A leucine on an exposed β-strand lay at the center of this site, with a tyrosine nearby and acidic side chains around the rim. The target came from the AraC-type DNA-binding domain-containing proteins of Burkholderiales and may represent a single domain. All structures and binding effects described here were computed, not measured.

Target sequence: MPQYATIQGHVTYREGDGMPIAIPQGPVELTHAADSVTLSWQESNGAAGLAALPRDQFERYVREGLIALQN

Starting minibinder, 84 residues: HLFRPSKDAFVAARARYDPEAGVWRFEGLRLYRDDGSPLVDDVNPNRPFSIAELEALAEGVPPALRARFRAIIATLRERARRAQ

The predicted pose of the binder on its target:
């Protein structure tokens, strides 16, 4: 079952050592794995955005209130 | 003693599912081996990928990122299953 959350602050991911890219504020779907949490969201042009965050980084965002869990 | 920080989050930037062809079309998918050589050729960075092709690529991804790349694939598989 998918788990949902809301991005309500400045949350970023990176492509390699490129510049940080902001995840749009609003709803995301979460998929948990052993060492990461994958966030996916719907973009306005019909594409899905995806980012696999290290689990400790994801948990920090939740602790700081930048990601709000729905459950 | 500090543990080495984890690598940056692996990102497939944006992708669209084509349900008729059963493939994902990425906007800028780039994958590299441990030695820095490209695993996904940048000649056609928007070419489609089936889930099976992505799974095969995962074996060449650096071990530190492999589980995260497989997590991305699992998410894509689930979203494809739900697409009409």
């Amino acid at each position: 079952m998918p788990q949902y959350a809301t991005i309500q602050g400045h949350v970023t991911y990176r492509e390699g050592d490129g510049m940080p890219i902001a995840i749009p504020q609003g709803p995301v779907e979460l998929t948990h794995a052993a060492d990461s949490v994958t966030l996916s969201w719907q973009e306005s042009n019909g594409a899905a955005g995806l980012a696999a965050l290290p689990r400790d980084q994801f948990e920090r965002y939740v602790r700081e209130g930048l990601i709000a869990l729905q459950n | 003693h500090l543990f080495r920080p984890s690598k940056d989050a692996f990102v497939a930037a944006r992708a669209r599912y084509d349900p008729e062809a059963g493939v994902w079309r990425f906007e800028g998918l780039r994958l590299y081996r441990d030695d820095g050589s490209p695993l996904v050729d940048d000649v056609n960075p928007n070419r489609p990928f089936s889930i099976a092709e992505l799974e095969a690529l995962a074996e060449g991804v650096p071990p530190a990122l492999r589980a995260r790349f497989r997590a991305i694939i699992a998410t894509l598989r689930e979203r494809a299953r739900r697409a009409q």

In the starting model, the binder's first strand paired with the target backbone at A48, and its second helix lay across that central leucine, target L50. Each round mutated the working design, meaning the best variant so far, and was compared with it.

In round 1, T75V was predicted to stabilize the complex, and it was kept. This second-helix threonine had hydrogen-bonded to target T31 and touched L50. Valine gave up the hydrogen bond but packed against T31, T38 and L50, suggesting that this patch suited a nonpolar side chain.

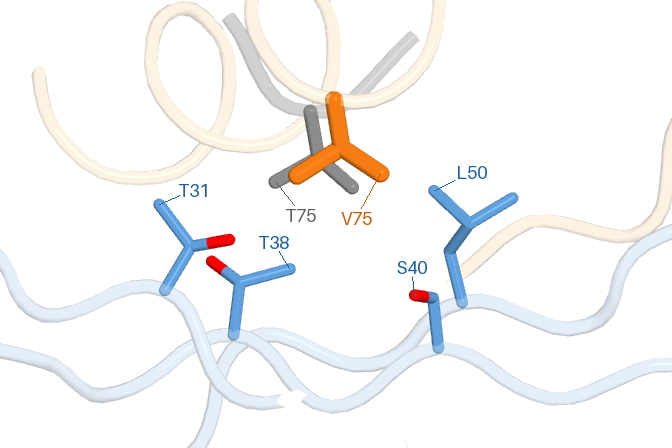
T75V, with the old side chain in gray, the new one in orange, and target T31, T38, S40 and L50 in blue. In every panel, a dashed line is a polar contact in that particular model; the text goes by what most predictions agree on, which may be fewer bonds.

Round 2 tried R14E on the first strand, which was predicted to destabilize the complex and was dropped. Arginine had rested against target E43. Glutamate kept that contact but brought two negative charges together, so repulsion was the likely cause.

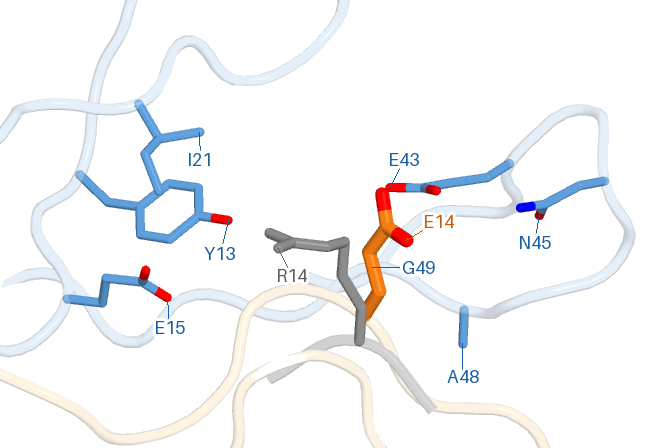
R14E among target residues including E15, E43 and N45.

A12I, in round 3, left predicted stability about the same and was not adopted. Both alanine and isoleucine at this first-strand position contacted target Y13 and A51, so the extra bulk apparently fitted without adding much.

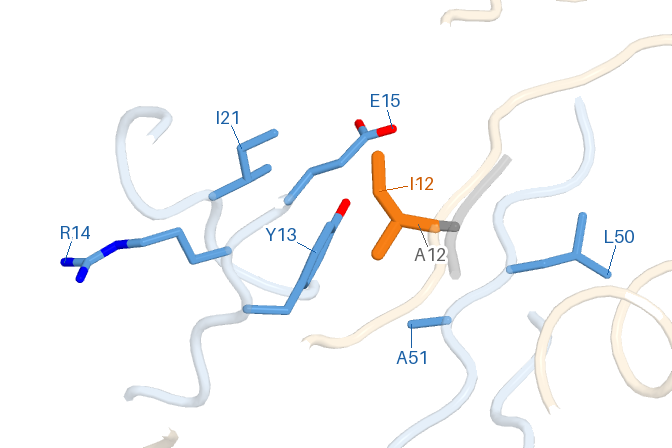
A12I near target Y13, L50 and A51.

Round 4 combined F10A+G28R+G60E, which was predicted to stabilize the complex greatly and became the working design. The loop phenylalanine had lain against target Y13, R14, P54 and Q57. Alanine touched Y13 and L53 and formed a backbone hydrogen bond with target R14, perhaps because a small side chain let the chains approach. On the second strand, binder R28 gained a salt bridge to target E15, while E60 in the first helix made no lasting contact. No single mutation could be credited.

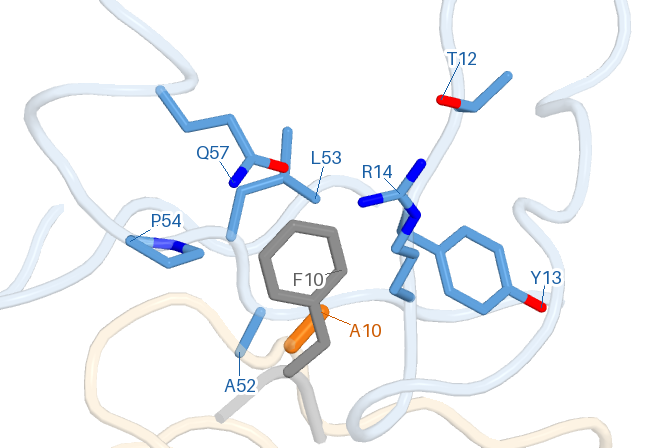
F10A beside target Y13, R14, L53, P54 and Q57.

With R68V in round 5, a large destabilization was predicted, and arginine stayed. From the second helix it had formed a salt bridge with target D35 and packed against S36, A52 and P54. Valine only grazed S36 and A52, and the binder shifted, suggesting that the long side chain helped seat the helix.

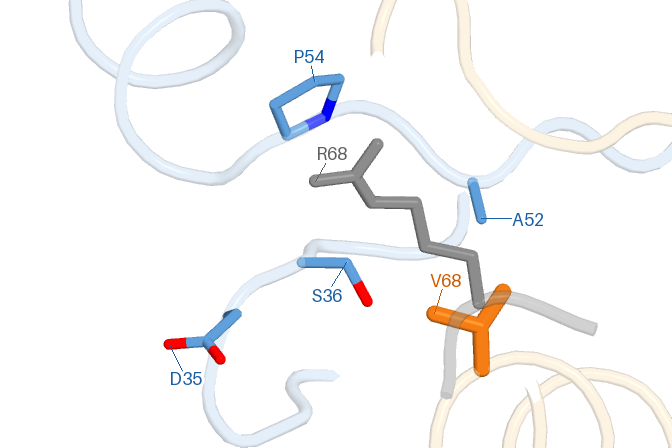
R68V facing target D35, S36, A52 and P54.

Round 6, P45G, made no appreciable difference to predicted stability and was set aside. Neither residue at this loop position had a persistent contact with the target.

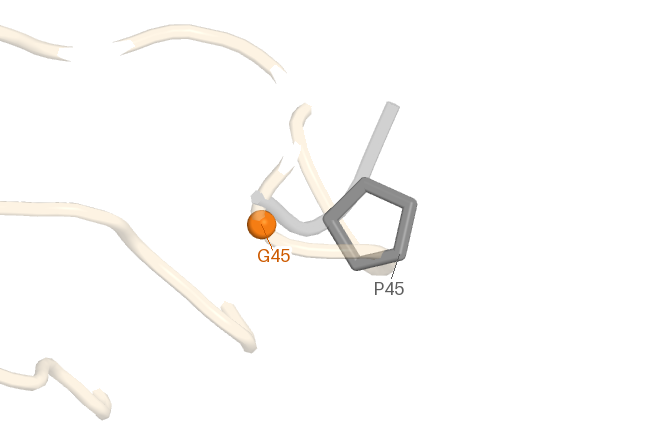
P45G, with no target residue close enough to be drawn.

In round 7, A10W+A13Y+L76D was predicted to destabilize the complex severely and was discarded. No reliable bound arrangement emerged, so the new contacts were unknown. Binder A10 and A13 had made backbone hydrogen bonds to target R14 and L50, and binder L76 had covered L50. Crowding by the rings or a charge against the leucine could each have contributed.

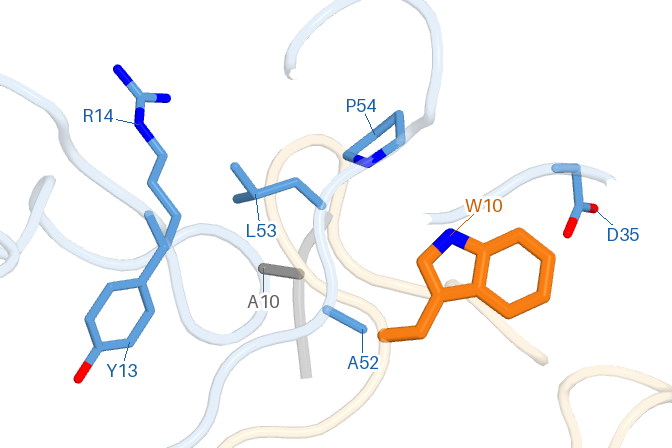
A10W, shown with target Y13, R14, L53 and P54.

F3I+A13E+E27D followed in round 8, was predicted to destabilize the complex, and was not kept. Binder position 3, in a loop, lost its contact with target E15, while E13 preserved the backbone bond to target L50. The shorter aspartate on the second strand no longer hydrogen-bonded to target N45, and binder R28 lost its salt bridge. The cost could not be assigned to one change.

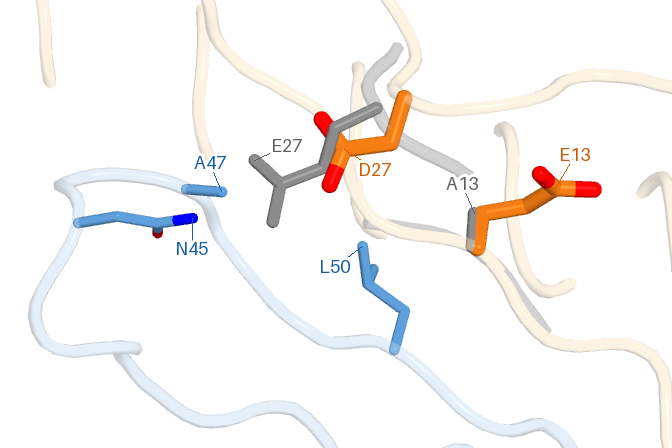
A13E+E27D near target N45, A47 and L50.

Round 9 introduced A67R in the second helix, with essentially no predicted effect, so alanine remained. Arginine packed against target D35, which alanine had only brushed, but binder R68 lost its salbridge-forming contact with the same aspartate. The gain and loss may have cancelled.

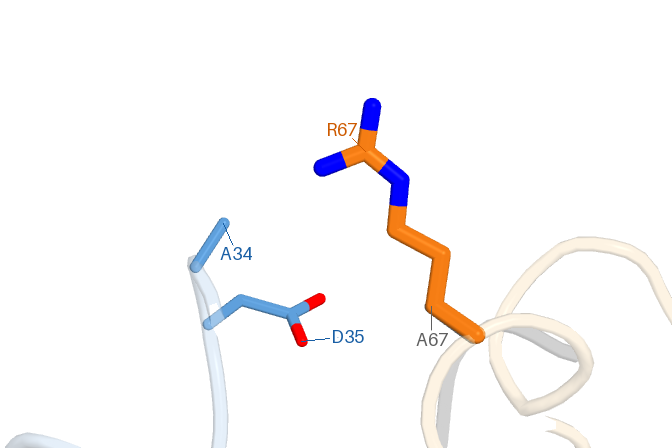
A67R beside target A34 and D35.

Predicted stability held level under F3Y+R30K+R82Q in round 10, and the working design stood. Binder Y3 traded contact with target E15 for packing and a hydrogen bond at the G16 backbone. Position 30 lost a faint contact with target E15, and position 82 lost its salt bridge to target E29. Either these contacts mattered little or the changes offset one another.

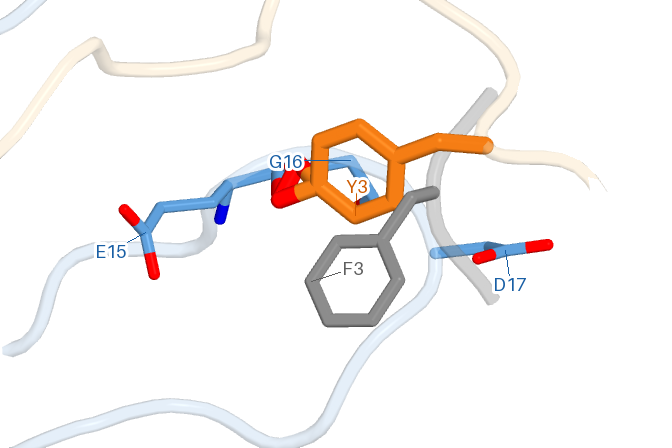
F3Y alongside target E15, G16 and D17.

Round 11 brought the loop mutations A9S+P45G+P62A, which were predicted to stabilize the complex and were carried forward. Alanine 9 had lightly touched target R14, E15, G16 and P54, and serine skimmed only R14 and P54. Positions 45 and 62 stayed off the interface, and P45G alone had been neutral. Binder R68 gained packing against target D35, but the contacts offered no clear explanation.

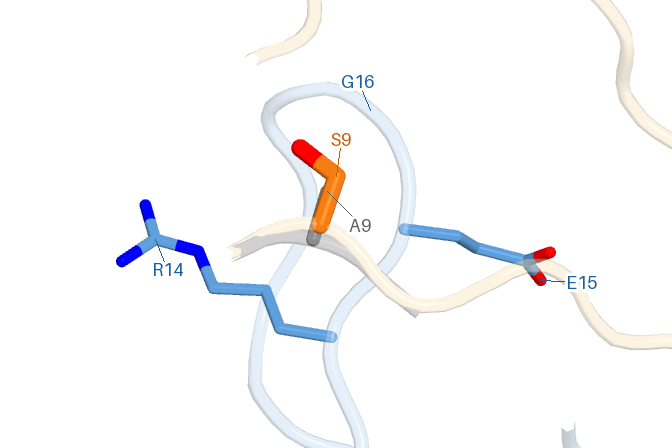
A9S next to target R14, E15 and G16.

In round 12, F3I+R14K+A15L was predicted neither to stabilize nor to destabilize the complex and was passed over. Lysine preserved the salt bridge to target E43, consistent with charge mattering more than the particular basic residue. Leucine kept the backbone bond to target A48, and isoleucine still touched target G16, though not D17.

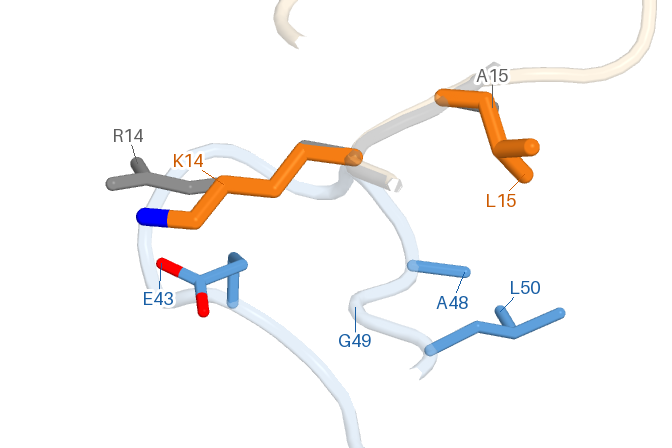
R14K+A15L with target E43, A48, G49 and L50.

F3Y+R14P+L76F, in round 13, was predicted to destabilize the complex strongly and was rejected. Proline removed the salt bridge to target E43 and, lacking a backbone NH, probably disturbed the first strand. Tyrosine hydrogen-bonded to target G16, as in the neutral round 10. Phenylalanine stayed on target L50, but binder I72 lost contact with that leucine, so proline may not have been the only problem.

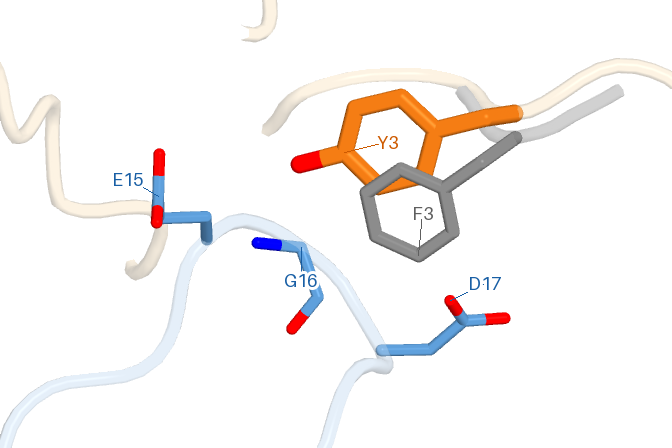
F3Y near target E15, G16 and D17.

For F3Q+S9W+L76I in round 14, the prediction was little change, and none was retained. Tryptophan lay against target E15 and G16, whereas glutamine gave up the phenylalanine's packing and scarcely reached target D17. Isoleucine maintained the nonpolar contact with target L50. Position 9 apparently had room for a large ring.

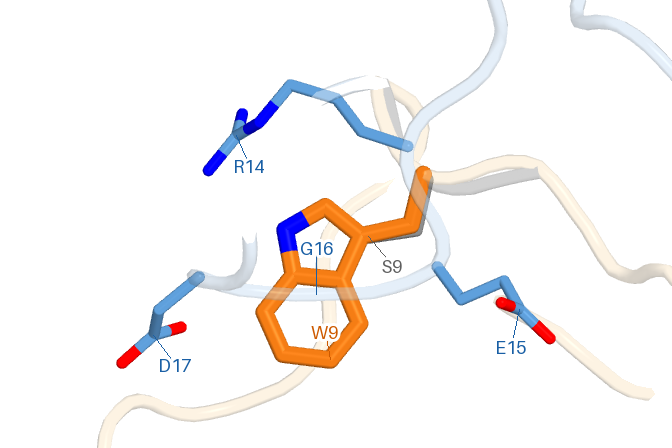
S9W beside target R14, E15, G16 and D17.

Round 15 tested S9G, which was predicted to destabilize the complex, so serine stayed. Both residues made only glancing contacts, but binder D8 lost its backbone hydrogen bond to target Q57, and binder F3 came off target G16. Glycine's flexibility may have loosened the loop.

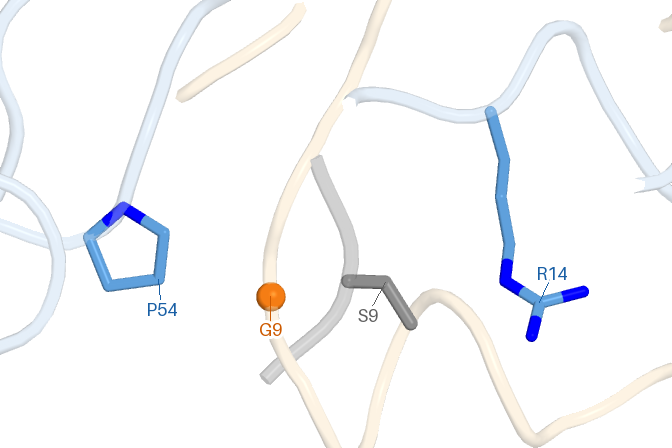
S9G with target R14 and P54.

In round 16, S9W+A10Y+A12V produced a large predicted destabilization and was dropped. Tryptophan touched target G16, and valine added contact with target E15. Tyrosine gained packing against target P54 and Q57 and hydrogen bonds to T12 and Y61, yet lost the backbone bond to target R14. Because larger residues had been tolerated at positions 9 and 12, A10Y was the likeliest cause, though it was not tested alone.

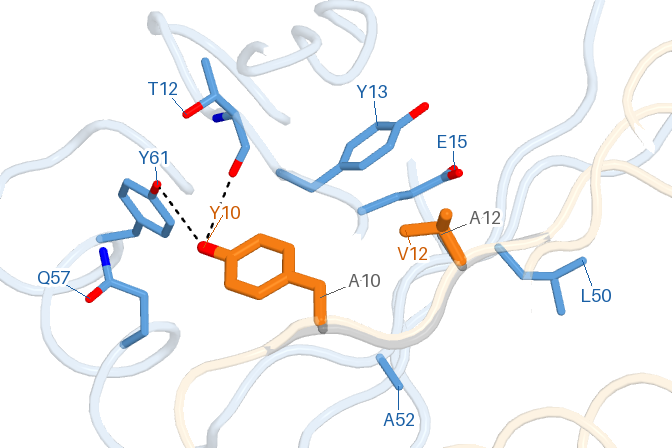
A10Y+A12V among target T12, Y13, E15, Q57 and Y61.

Round 17, A10Y+A13V+A15Y, was predicted to destabilize the complex sharply and was not adopted. Binder V13 and Y15 kept their backbone bonds to target L50 and A48 and added packing there. Binder Y10 again reached target P54 and Q57 while losing the backbone bond to R14, and the extra side-chain contact apparently did not compensate.

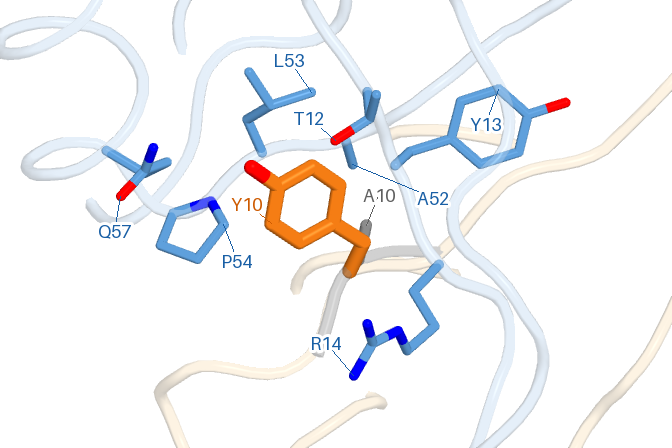
A10Y near target Y13, R14, L53, P54 and Q57.

The best design overall was the working design from round 11, carrying A9S+F10A+G28R+P45G+G60E+P62A+T75V. It was predicted to form a far more stable complex than the start, with a confidently modelled interface.

Final sequence: HLFRPSKDSAVAARARYDPEAGVWRFERLRLYRDDGSPLVDDVNGNRPFSIAELEALAEEVAPALRARFRAIIAVLRERARRAQ

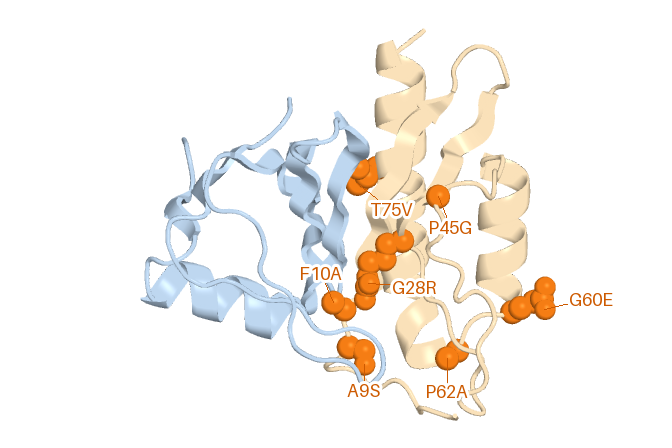
The whole final complex, with the target in pale blue, the binder in pale orange, and side chains that differ from the start as orange spheres.

The predictions favored a binder that paired backbones with this target, joining binder V11, A13 and A15 to target A52, L50 and A48, and binder A10 to target R14. Alanine appeared to suit position 10, although it was only ever compared in combined mutations. On the second helix, the favored design set nonpolar I72, V75 and L76 over target L50, with the long R68 reaching across target D35, S36, A52 and P54. At the acidic rim, it placed a basic residue at position 14 beside target E43 and an arginine at 28 beside target E15.

The predictions disfavored glutamate at binder position 14, valine at 68 and glycine at 9. Combined mutations also argued against aromatic residues at 10, proline at 14 and aspartate at 76. Positions 3, 12, 30, 67 and 82 looked more forgiving, and added side-chain contacts generally seemed to count for less than preserving the backbone pairing.